# Substitutions in a minibinder against an Mrr domain protein

Target, a type IV restriction endonuclease Mrr domain-containing protein from Nitrososphaerota: MDSSISIPDEHKGLVRKLMEHFESMGLIVTCACSGYVDCEKVKIFEPDVRARDVNQELDYIGEAKTCGNINNQYTKQQFQEFANKVMTSGKSIGKDVPFYIIISKGCESELHQVLIELGLENRKNIHII

Starting minibinder, 76 residues: SYEEEIEALLRQIEEKVAQLPPGDAEEFRRRLRGRMAYARRAGYSLEIVVEAAKLILNVVENFGAKVERERREAAQ

In silico complex, binder last:
Amino acid sequence: MDSSISIPDEHKGLVRKLMEHFESMGLIVTCACSGYVDCEKVKIFEPDVRARDVNQELDYIGEAKTCGNINNQYTKQQFQEFANKVMTSGKSIGKDVPFYIIISKGCESELHQVLIELGLENRKNIHII
Amino acid sequence: SYEEEIEALLRQIEEKVAQLPPGDAEEFRRRLRGRMAYARRAGYSLEIVVEAAKLILNVVENFGAKVERERREAAQ
């Protein structure tokens, strides 16, 4: 949910698409907001979706943003924390946790500009879908 | 054997899934079938399938605990 007004149907639809995307990659979705298992936070931020590659022992984090929720300080802090998460155990120890971002259509340029501002444009673990 | 362990885990998953509200149970069964089908197509070793099933069982247990918690809170 955003900080002032709920946009539950659009955001929920994006979360569902993100879960489906992770499953198409062979991952097991372990949690998701909006009526699934609550996700463990990264610092103060609860990811919208977490998934796991059991073969690689590698965690995945996903976040859904509607256009009105991309360019704000909360989102920028959230993106930095998620983009910088690193595996601390298992055979993928030391690897960056893949961070997937799904957004509403029409705001791709705004997301790109936010990632540039944060210095995240060229991060290999960030994937936009 | 890994096959026997997988079968036991699938039985445990179904026991937990059957305790969920019917709509949620149906969705979990669909997702489980999809995960097992993917594992076969991807050629996962039986050892990896065991680990996937253990993770799925944990997810079902966590979901069940959440559902029960929310029922208790709604009854206040």
């Amino acid at each position: 949910m955003d900080s002032s007004i709920s946009i539950p149907d659009e955001h929920k639809g994006l979360v569902r698409k993100l879960m489906e995307h992770f499953e198409s990659m062979g991952l097991i979705v372990t949690c998701a907001c909006s009526g699934y298992v609550d996700c463990e936070k990264v610092k103060i931020f609860e990811p919208d979706v977490r998934a796991r590659d059991v073969n690689q022992e590698l965690d995945y984090i996903g976040e859904a943003k509607t256009c009105g929720n991309i360019n704000n300080q909360y989102t920028k802090q959230q993106f930095q924390e998620f983009a910088n998460k690193v595996m601390t155990s298992g055979k993928s120890i030391g690897k960056d946790v893949p961070f997937y971002i799904i957004i509403s259509k029409g705001c791709e340029s705004e997301l790109h500009q936010v990632l540039i501002e944060l210095g995240l444009e060229n991060r290999k673990n960030i994937h936009i879908i | 054997s890994y096959e026997e362990e997988i079968e036991a885990l699938l039985r445990q998953i179904e026991e937990k899934v059957a305790q969920l509200p019917p709509g949620d149970a149906e969705e979990f069964r669909r997702r489980l079938r999809g995960r097992m089908a993917y594992a076969r197509r991807a050629g996962y070793s039986l050892e990896i399938v065991v680990e996937a099933a253990k993770l799925i069982l944990n997810v079902v247990e966590n979901f069940g605990a959440k559902v029960e918690r929310e029922r208790r809170e709604a009854a206040q």

The site ran from a target helix carrying Glu23, across strand residues Ile28, Thr30 and Arg52, to loops bearing Tyr36, Val37, Asp38, Val54 and Asn55. The binder faced it with helices 2 and 3. None of these binders was made or assayed; all structures and binding effects are predictions.

Substitutions always refer to the binder, and each candidate was compared with its parent, the best design up to that point.

## Helix 2 and the edges of the site

Phe28→Gln replaced a ring that rested against target Tyr36. With this substitution, binding was predicted to be better. The glutamine kept that contact and added a hydrogen bond to the tyrosine, while binder Arg31 gained both packing and a hydrogen bond there. Polar partners probably suited the tyrosine's hydroxyl, and this candidate became the parent.

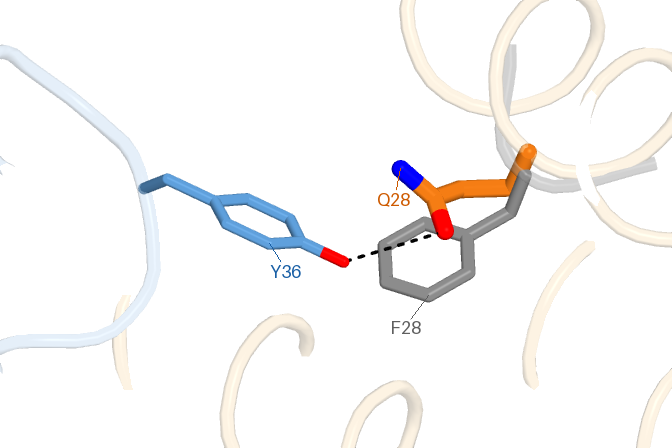
Phe28→Gln beside target Tyr36, with the old side chain gray, the new one orange and target residues blue. Each close-up shows one of several predicted models, with close polar atoms joined by dashes; the description keeps to bonds found in a majority of the models.

Arg35→Phe/Asn62→Lys changed an arginine that lay against target Glu23 and hydrogen-bonded to its backbone, plus an asparagine touching target Val37. Modelled binding tentatively improved. Phe35 settled on target Ile28, Lys62 stayed on Val37, and binder Ala52 reached target Val54, although binder Arg31 lost its packing on the tyrosine. Covering the hydrophobic isoleucine may have helped, but the substitutions came together. Both were carried forward.

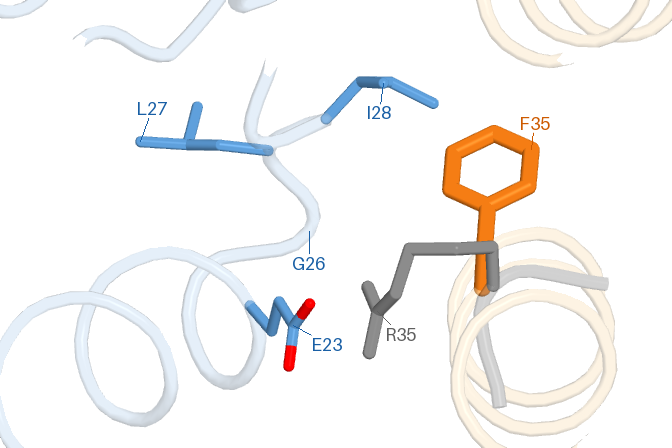
Arg35→Phe with target Glu23, Gly26, Leu27 and Ile28.

Arg31→Met/Tyr44→Phe removed an arginine that salt-bridged target Glu23, hydrogen-bonded to target Tyr36 and sat near target Arg16; the loop tyrosine only grazed target Gly26. In silico, affinity was on par with the parent. Met31 still leaned on Glu23, and Phe44 made no lasting contact. Relief of repulsion from Arg16 may have offset the lost polar bonds.

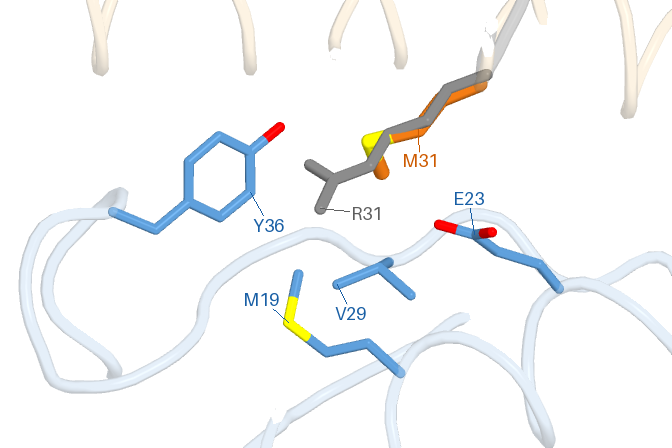
Arg31→Met with target Met19, Glu23, Val29 and Tyr36.

Glu27→Met took away a salt bridge to target Arg16. The candidate was predicted to bind no differently. Methionine found no stable partner, so the bridge probably contributed little, as is common for ion pairs exposed to water.

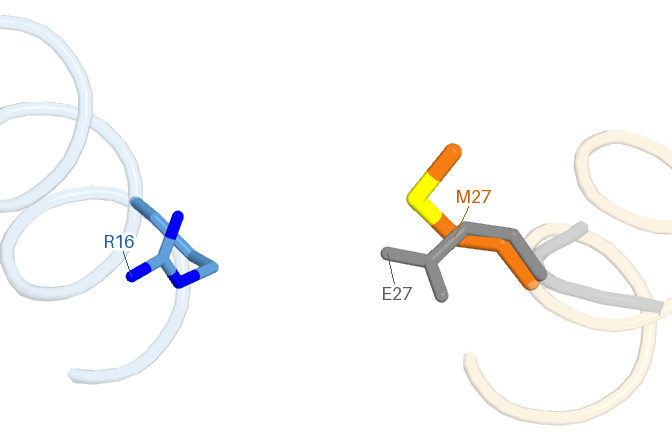
Glu27→Met near target Arg16.

Tyr44→His/Lys62→Asn altered the loop residue skimming target Gly26 and reverted the lysine on target Val37. With both in place, the binder matched the parent in the model. His44 had no settled contact, and Asn62 still touched Val37. This hinted that Phe35 mattered more than Lys62 in the earlier pair, though the loop change clouded the comparison.

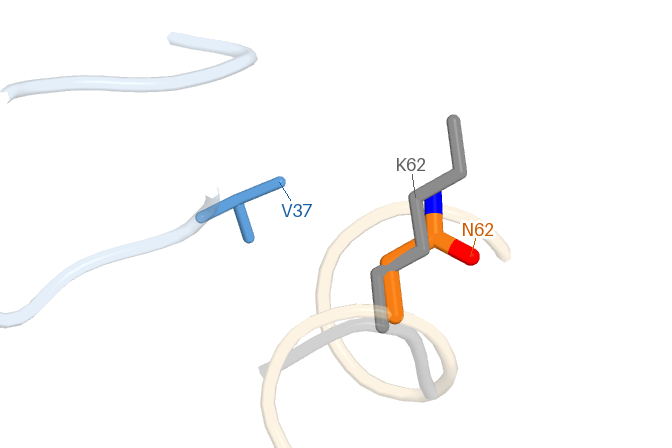
Lys62→Asn beside target Val37.

Gln28→Leu/Ile48→Ser changed the glutamine bonded to target Tyr36 and an isoleucine lying on target Asn55. Binding was expected to be comparable. Leu28 kept only the packing, while Ser48 hydrogen-bonded to Asn55. Elsewhere, binder Tyr44 bonded to the target Gly26 backbone, and binder Arg31 and Ala52 gained packing on target Tyr36 and Ile28, respectively. These gains may have balanced the losses.

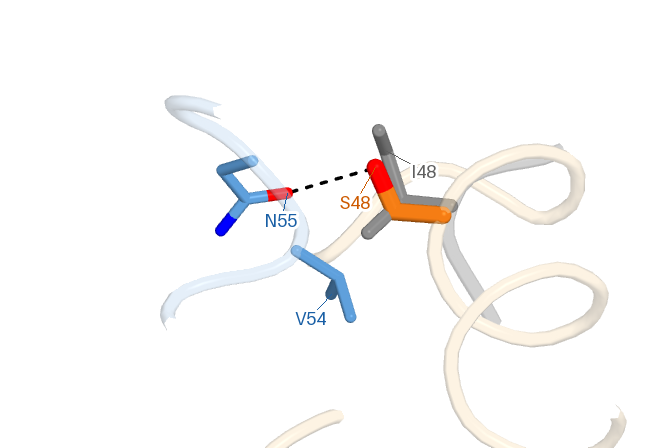
Ile48→Ser with target Val54 and Asn55.

## The patch around target Ile28

Phe35→His/Ile56→Phe exchanged two side chains that sat on target Ile28. Computed binding appeared unchanged. His35 touched target Glu23 as well as Ile28, whereas Phe56 hardly reached the isoleucine. Binder Ala52 left target Val54, and binder Lys66 gained packing on target Asp38. The histidine ring could apparently stand in for phenylalanine.

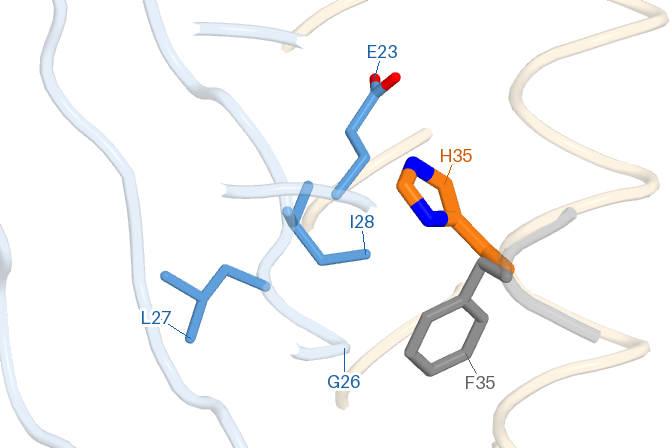
Phe35→His with target Glu23, Gly26, Leu27 and Ile28.

Arg31→Gly/Ile56→Val deleted the side chain linking target Glu23 and Tyr36 and shortened one on target Ile28. Calculated affinity stayed level with the parent. Gly31 had no persistent contact, while Val56 still reached Ile28. Despite its bonds, the arginine seemed to offer little net benefit.

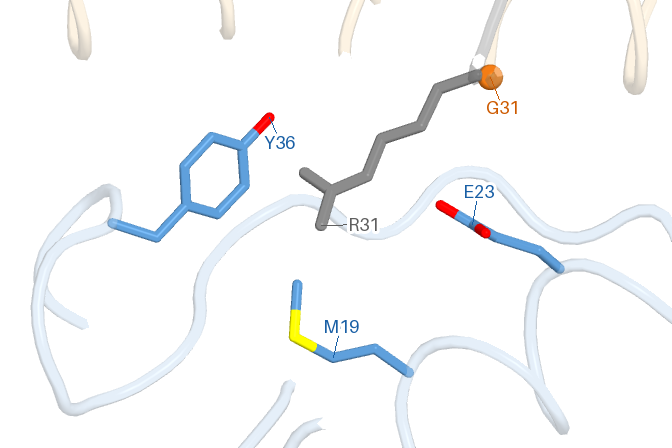
Arg31→Gly with target Met19, Glu23 and Tyr36.

Tyr38→His/Leu55→Tyr replaced a tyrosine that covered target Met25 and Gly26 and bonded to the Met25 backbone, and a leucine nestled among target Ile28, Thr30 and Arg52. The pair was predicted to make binding worse. His38 retained only Gly26. Tyr55 hydrogen-bonded to Arg52 and touched target Val54, but left Ile28 and Thr30. Either the lost backbone bond or the lost strand packing could have been responsible.

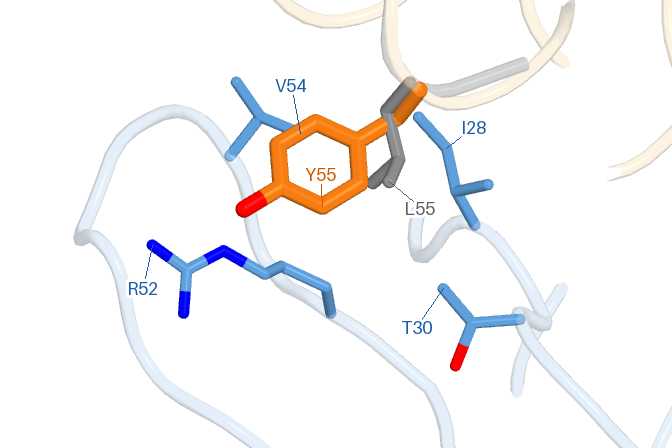
Leu55→Tyr with target Ile28, Thr30, Arg52 and Val54.

Glu51→Asp/Ile56→Tyr changed a glutamate brushing target Val54 and the isoleucine on target Ile28. So modified, the binder equalled the parent in predicted affinity. Asp51 remained marginal, and Tyr56 made only glancing contact with Ile28. As with phenylalanine, loosening the contact at binder position 56 seemed to cost little.

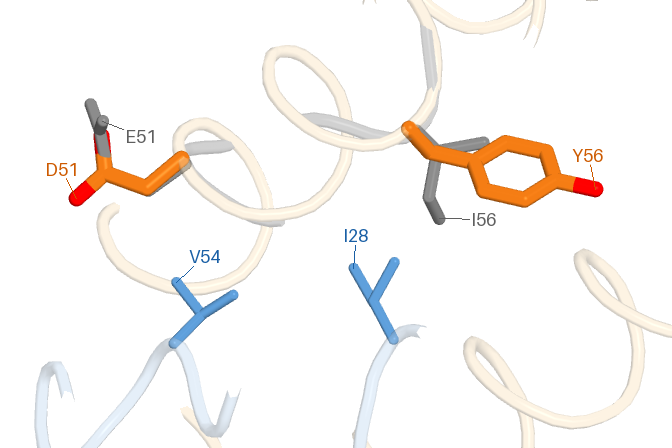
Glu51→Asp/Ile56→Tyr with target Ile28 and Val54.

Ala52→Leu enlarged a small residue that sat against target Val54. The prediction was for poorer binding. Leucine touched both target Ile28 and Val54, so the contacts alone did not explain the decline. One possibility is that its bulk kept helix 3 from seating comfortably.

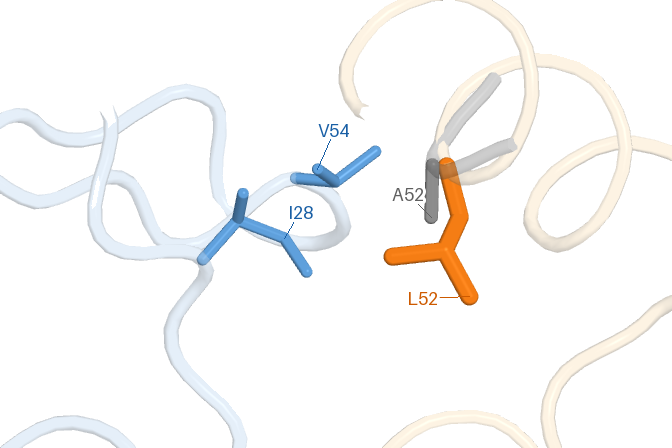
Ala52→Leu with target Ile28 and Val54.

## Helix 3 along the target's loops and strands

Val59→Leu/Lys66→Tyr replaced a valine spanning target Thr30 and Tyr36, and a lysine that salt-bridged target Asp38 and bonded to the Tyr36 backbone. Modelled binding was tentatively reduced. Leu59 kept only Thr30. Tyr66 lay on target Gly35 and Tyr36 and bonded to the Gly35 backbone, but the salt bridge was gone. Binder Gln28 also lost Tyr36, and binder Leu55 lost target Arg52, suggesting a wider disturbance that either substitution could have caused.

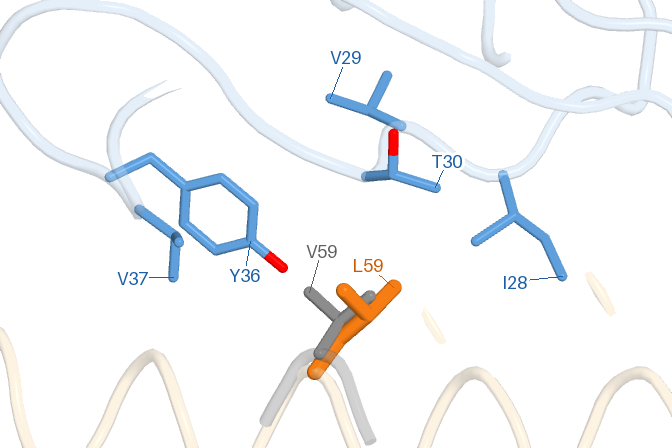
Val59→Leu with target Ile28, Val29, Thr30, Tyr36 and Val37.

Gln28→Lys/Lys66→Thr changed two hydrogen-bond partners of target Tyr36, the second also paired with target Asp38. In silico, affinity fell far below the parent's. Lys28 touched the tyrosine without bonding, Thr66 made no sustained contact, and binder Arg31 lost its bond to Tyr36 too. Stripping this loop of several polar partners at once was the likely cause.

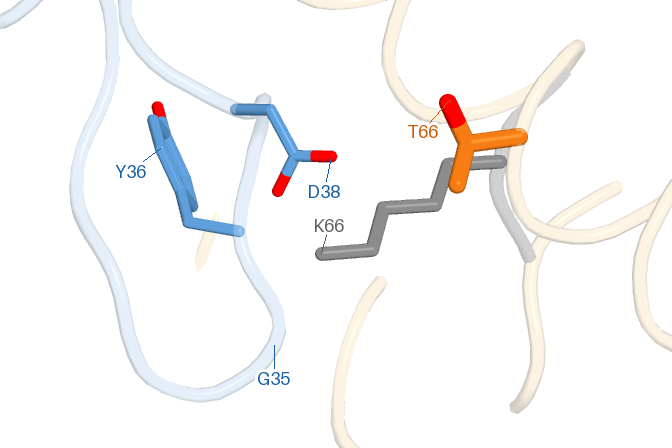
Lys66→Thr with target Gly35, Tyr36 and Asp38.

Glu51→Asp, this time alone, shortened the side chain at the fringe of target Val54. It made no real difference to predicted binding. Aspartate kept the charge and the faint contact, consistent with a peripheral position. Binder Arg31 and Lys66 gained packing on target Tyr36 and Asp38, respectively, without evident benefit.

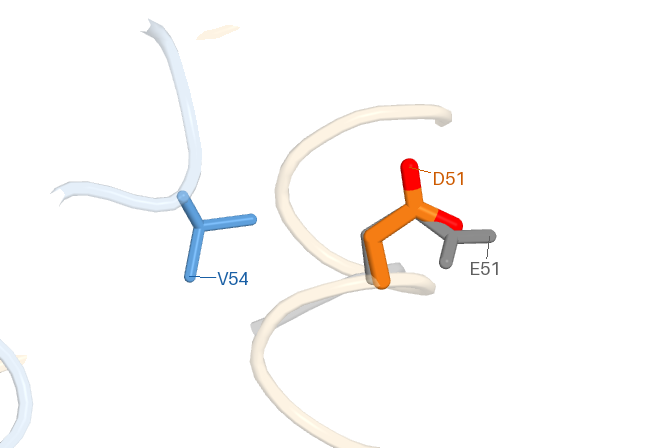
Glu51→Asp near target Val54.

Arg31→Tyr/Leu55→Asn replaced the arginine between target Glu23 and Tyr36 and the leucine on target Ile28, Thr30 and Arg52. With these in place, the binder badly underperformed the parent in the model. It could not be placed reliably on the target, so no new contacts could be read. A short polar residue may have suited the strand patch poorly, or the new ring may not have fitted.

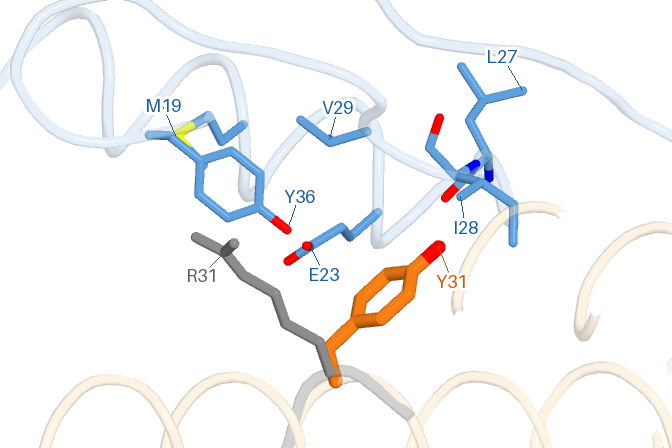
Arg31→Tyr, overlaid on the parent's pose, with target Met19, Glu23, Leu27, Ile28, Val29 and Tyr36.

Lys66→Arg swapped the residue that held target Asp38 and the Tyr36 backbone. Comparable binding was predicted. Arginine preserved both interactions and added contact with target Gly35, so either long, positive side chain seemed adequate.

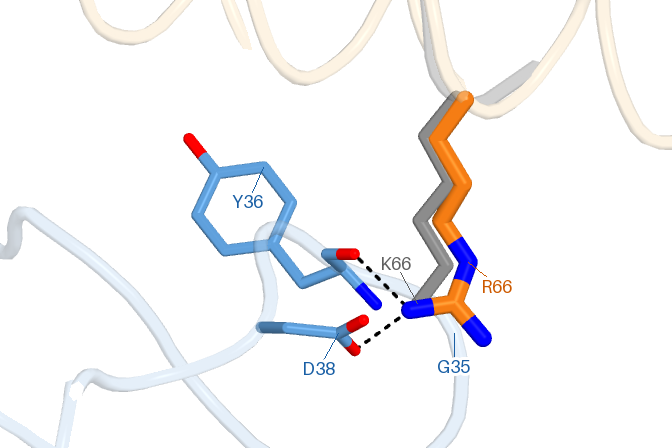
Lys66→Arg with target Gly35, Tyr36 and Asp38.

Leu55→Gln put an amide where leucine met target Ile28, Thr30 and Arg52. Computed binding was provisionally unchanged. Glutamine lost Arg52 but stayed on Ile28 and Thr30, the two residues that tyrosine had left. Covering them probably mattered more than being strictly hydrophobic.

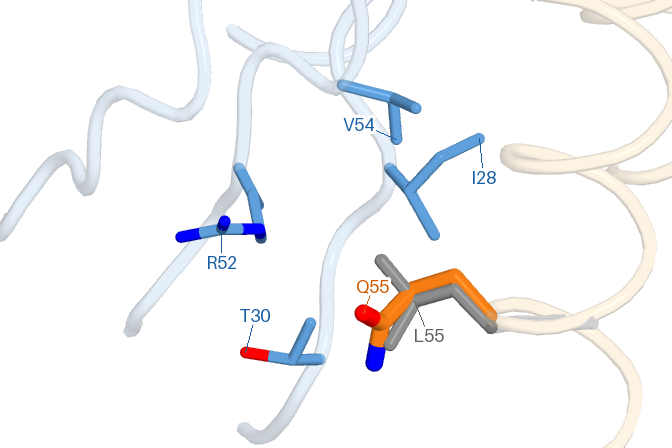
Leu55→Gln with target Ile28, Thr30, Arg52 and Val54.

Tyr38→Ile/Lys66→Arg changed the tyrosine bonded to the target Met25 backbone and the lysine paired with target Asp38. Calculated affinity was about that of the parent. Ile38 rested on target Ser24 and Gly26, Arg66 behaved as before, and binder Tyr44 gained a bond to the Gly26 backbone. The Met25 bond thus looked dispensable, at least when other contacts formed nearby.

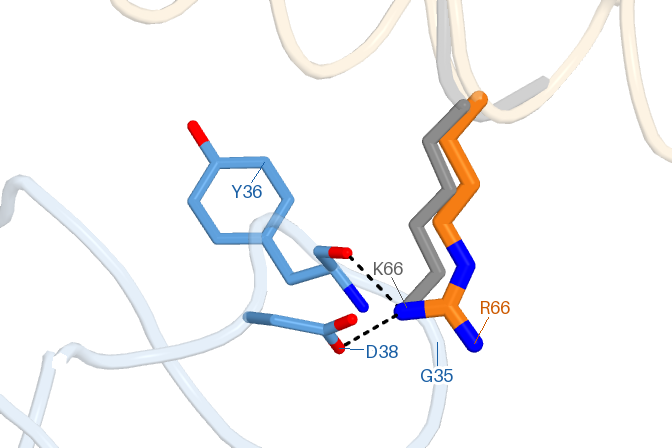
Lys66→Arg, from the paired substitution, with target Gly35, Tyr36 and Asp38.

## The whole interface

The best design was the second candidate, carrying Phe28→Gln/Arg35→Phe/Asn62→Lys; no later substitution was kept. It was predicted to bind far better than the start, with a confidently modelled interface.

Final sequence: SYEEEIEALLRQIEEKVAQLPPGDAEEQRRRLRGFMAYARRAGYSLEIVVEAAKLILNVVEKFGAKVERERREAAQ

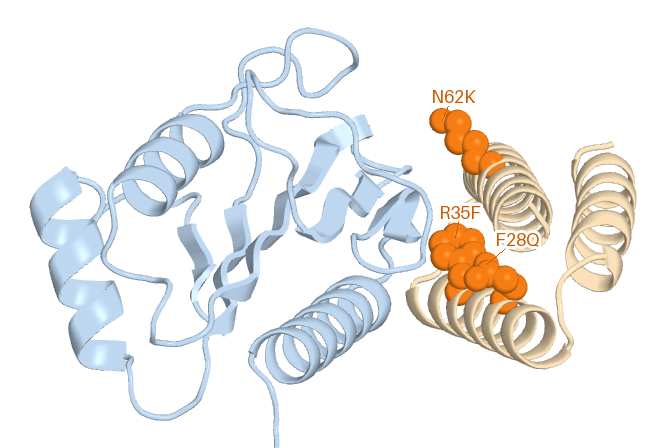
The final complex, with the target pale blue, the binder pale orange and the side chains from Phe28→Gln/Arg35→Phe/Asn62→Lys as orange spheres.

At the target loop from Tyr36 to Asp38, the predictions favored polar partners. Glutamine at binder position 28, hydrogen-bonding to Tyr36, gave the only isolated gain, although leucine was tolerated in one pair. Lysine or arginine at binder position 66 served to reach Asp38 and the loop backbone.

Over target Ile28, Thr30 and Val54, they favored well-fitted packing: a ring at binder position 35, a small residue at 52, leucine or glutamine at 55 and, less certainly, valine at 59. Binder positions 27, 44, 48, 51, 56 and 62 accepted the changes tried, while 31 accepted methionine or glycine and 38 accepted isoleucine.

The clearest single change to avoid was leucine at binder position 52. The predictions also disfavored candidates with tyrosine or asparagine at 55, or without the positive charge at 66, though each of those carried a second substitution that may have shared the blame.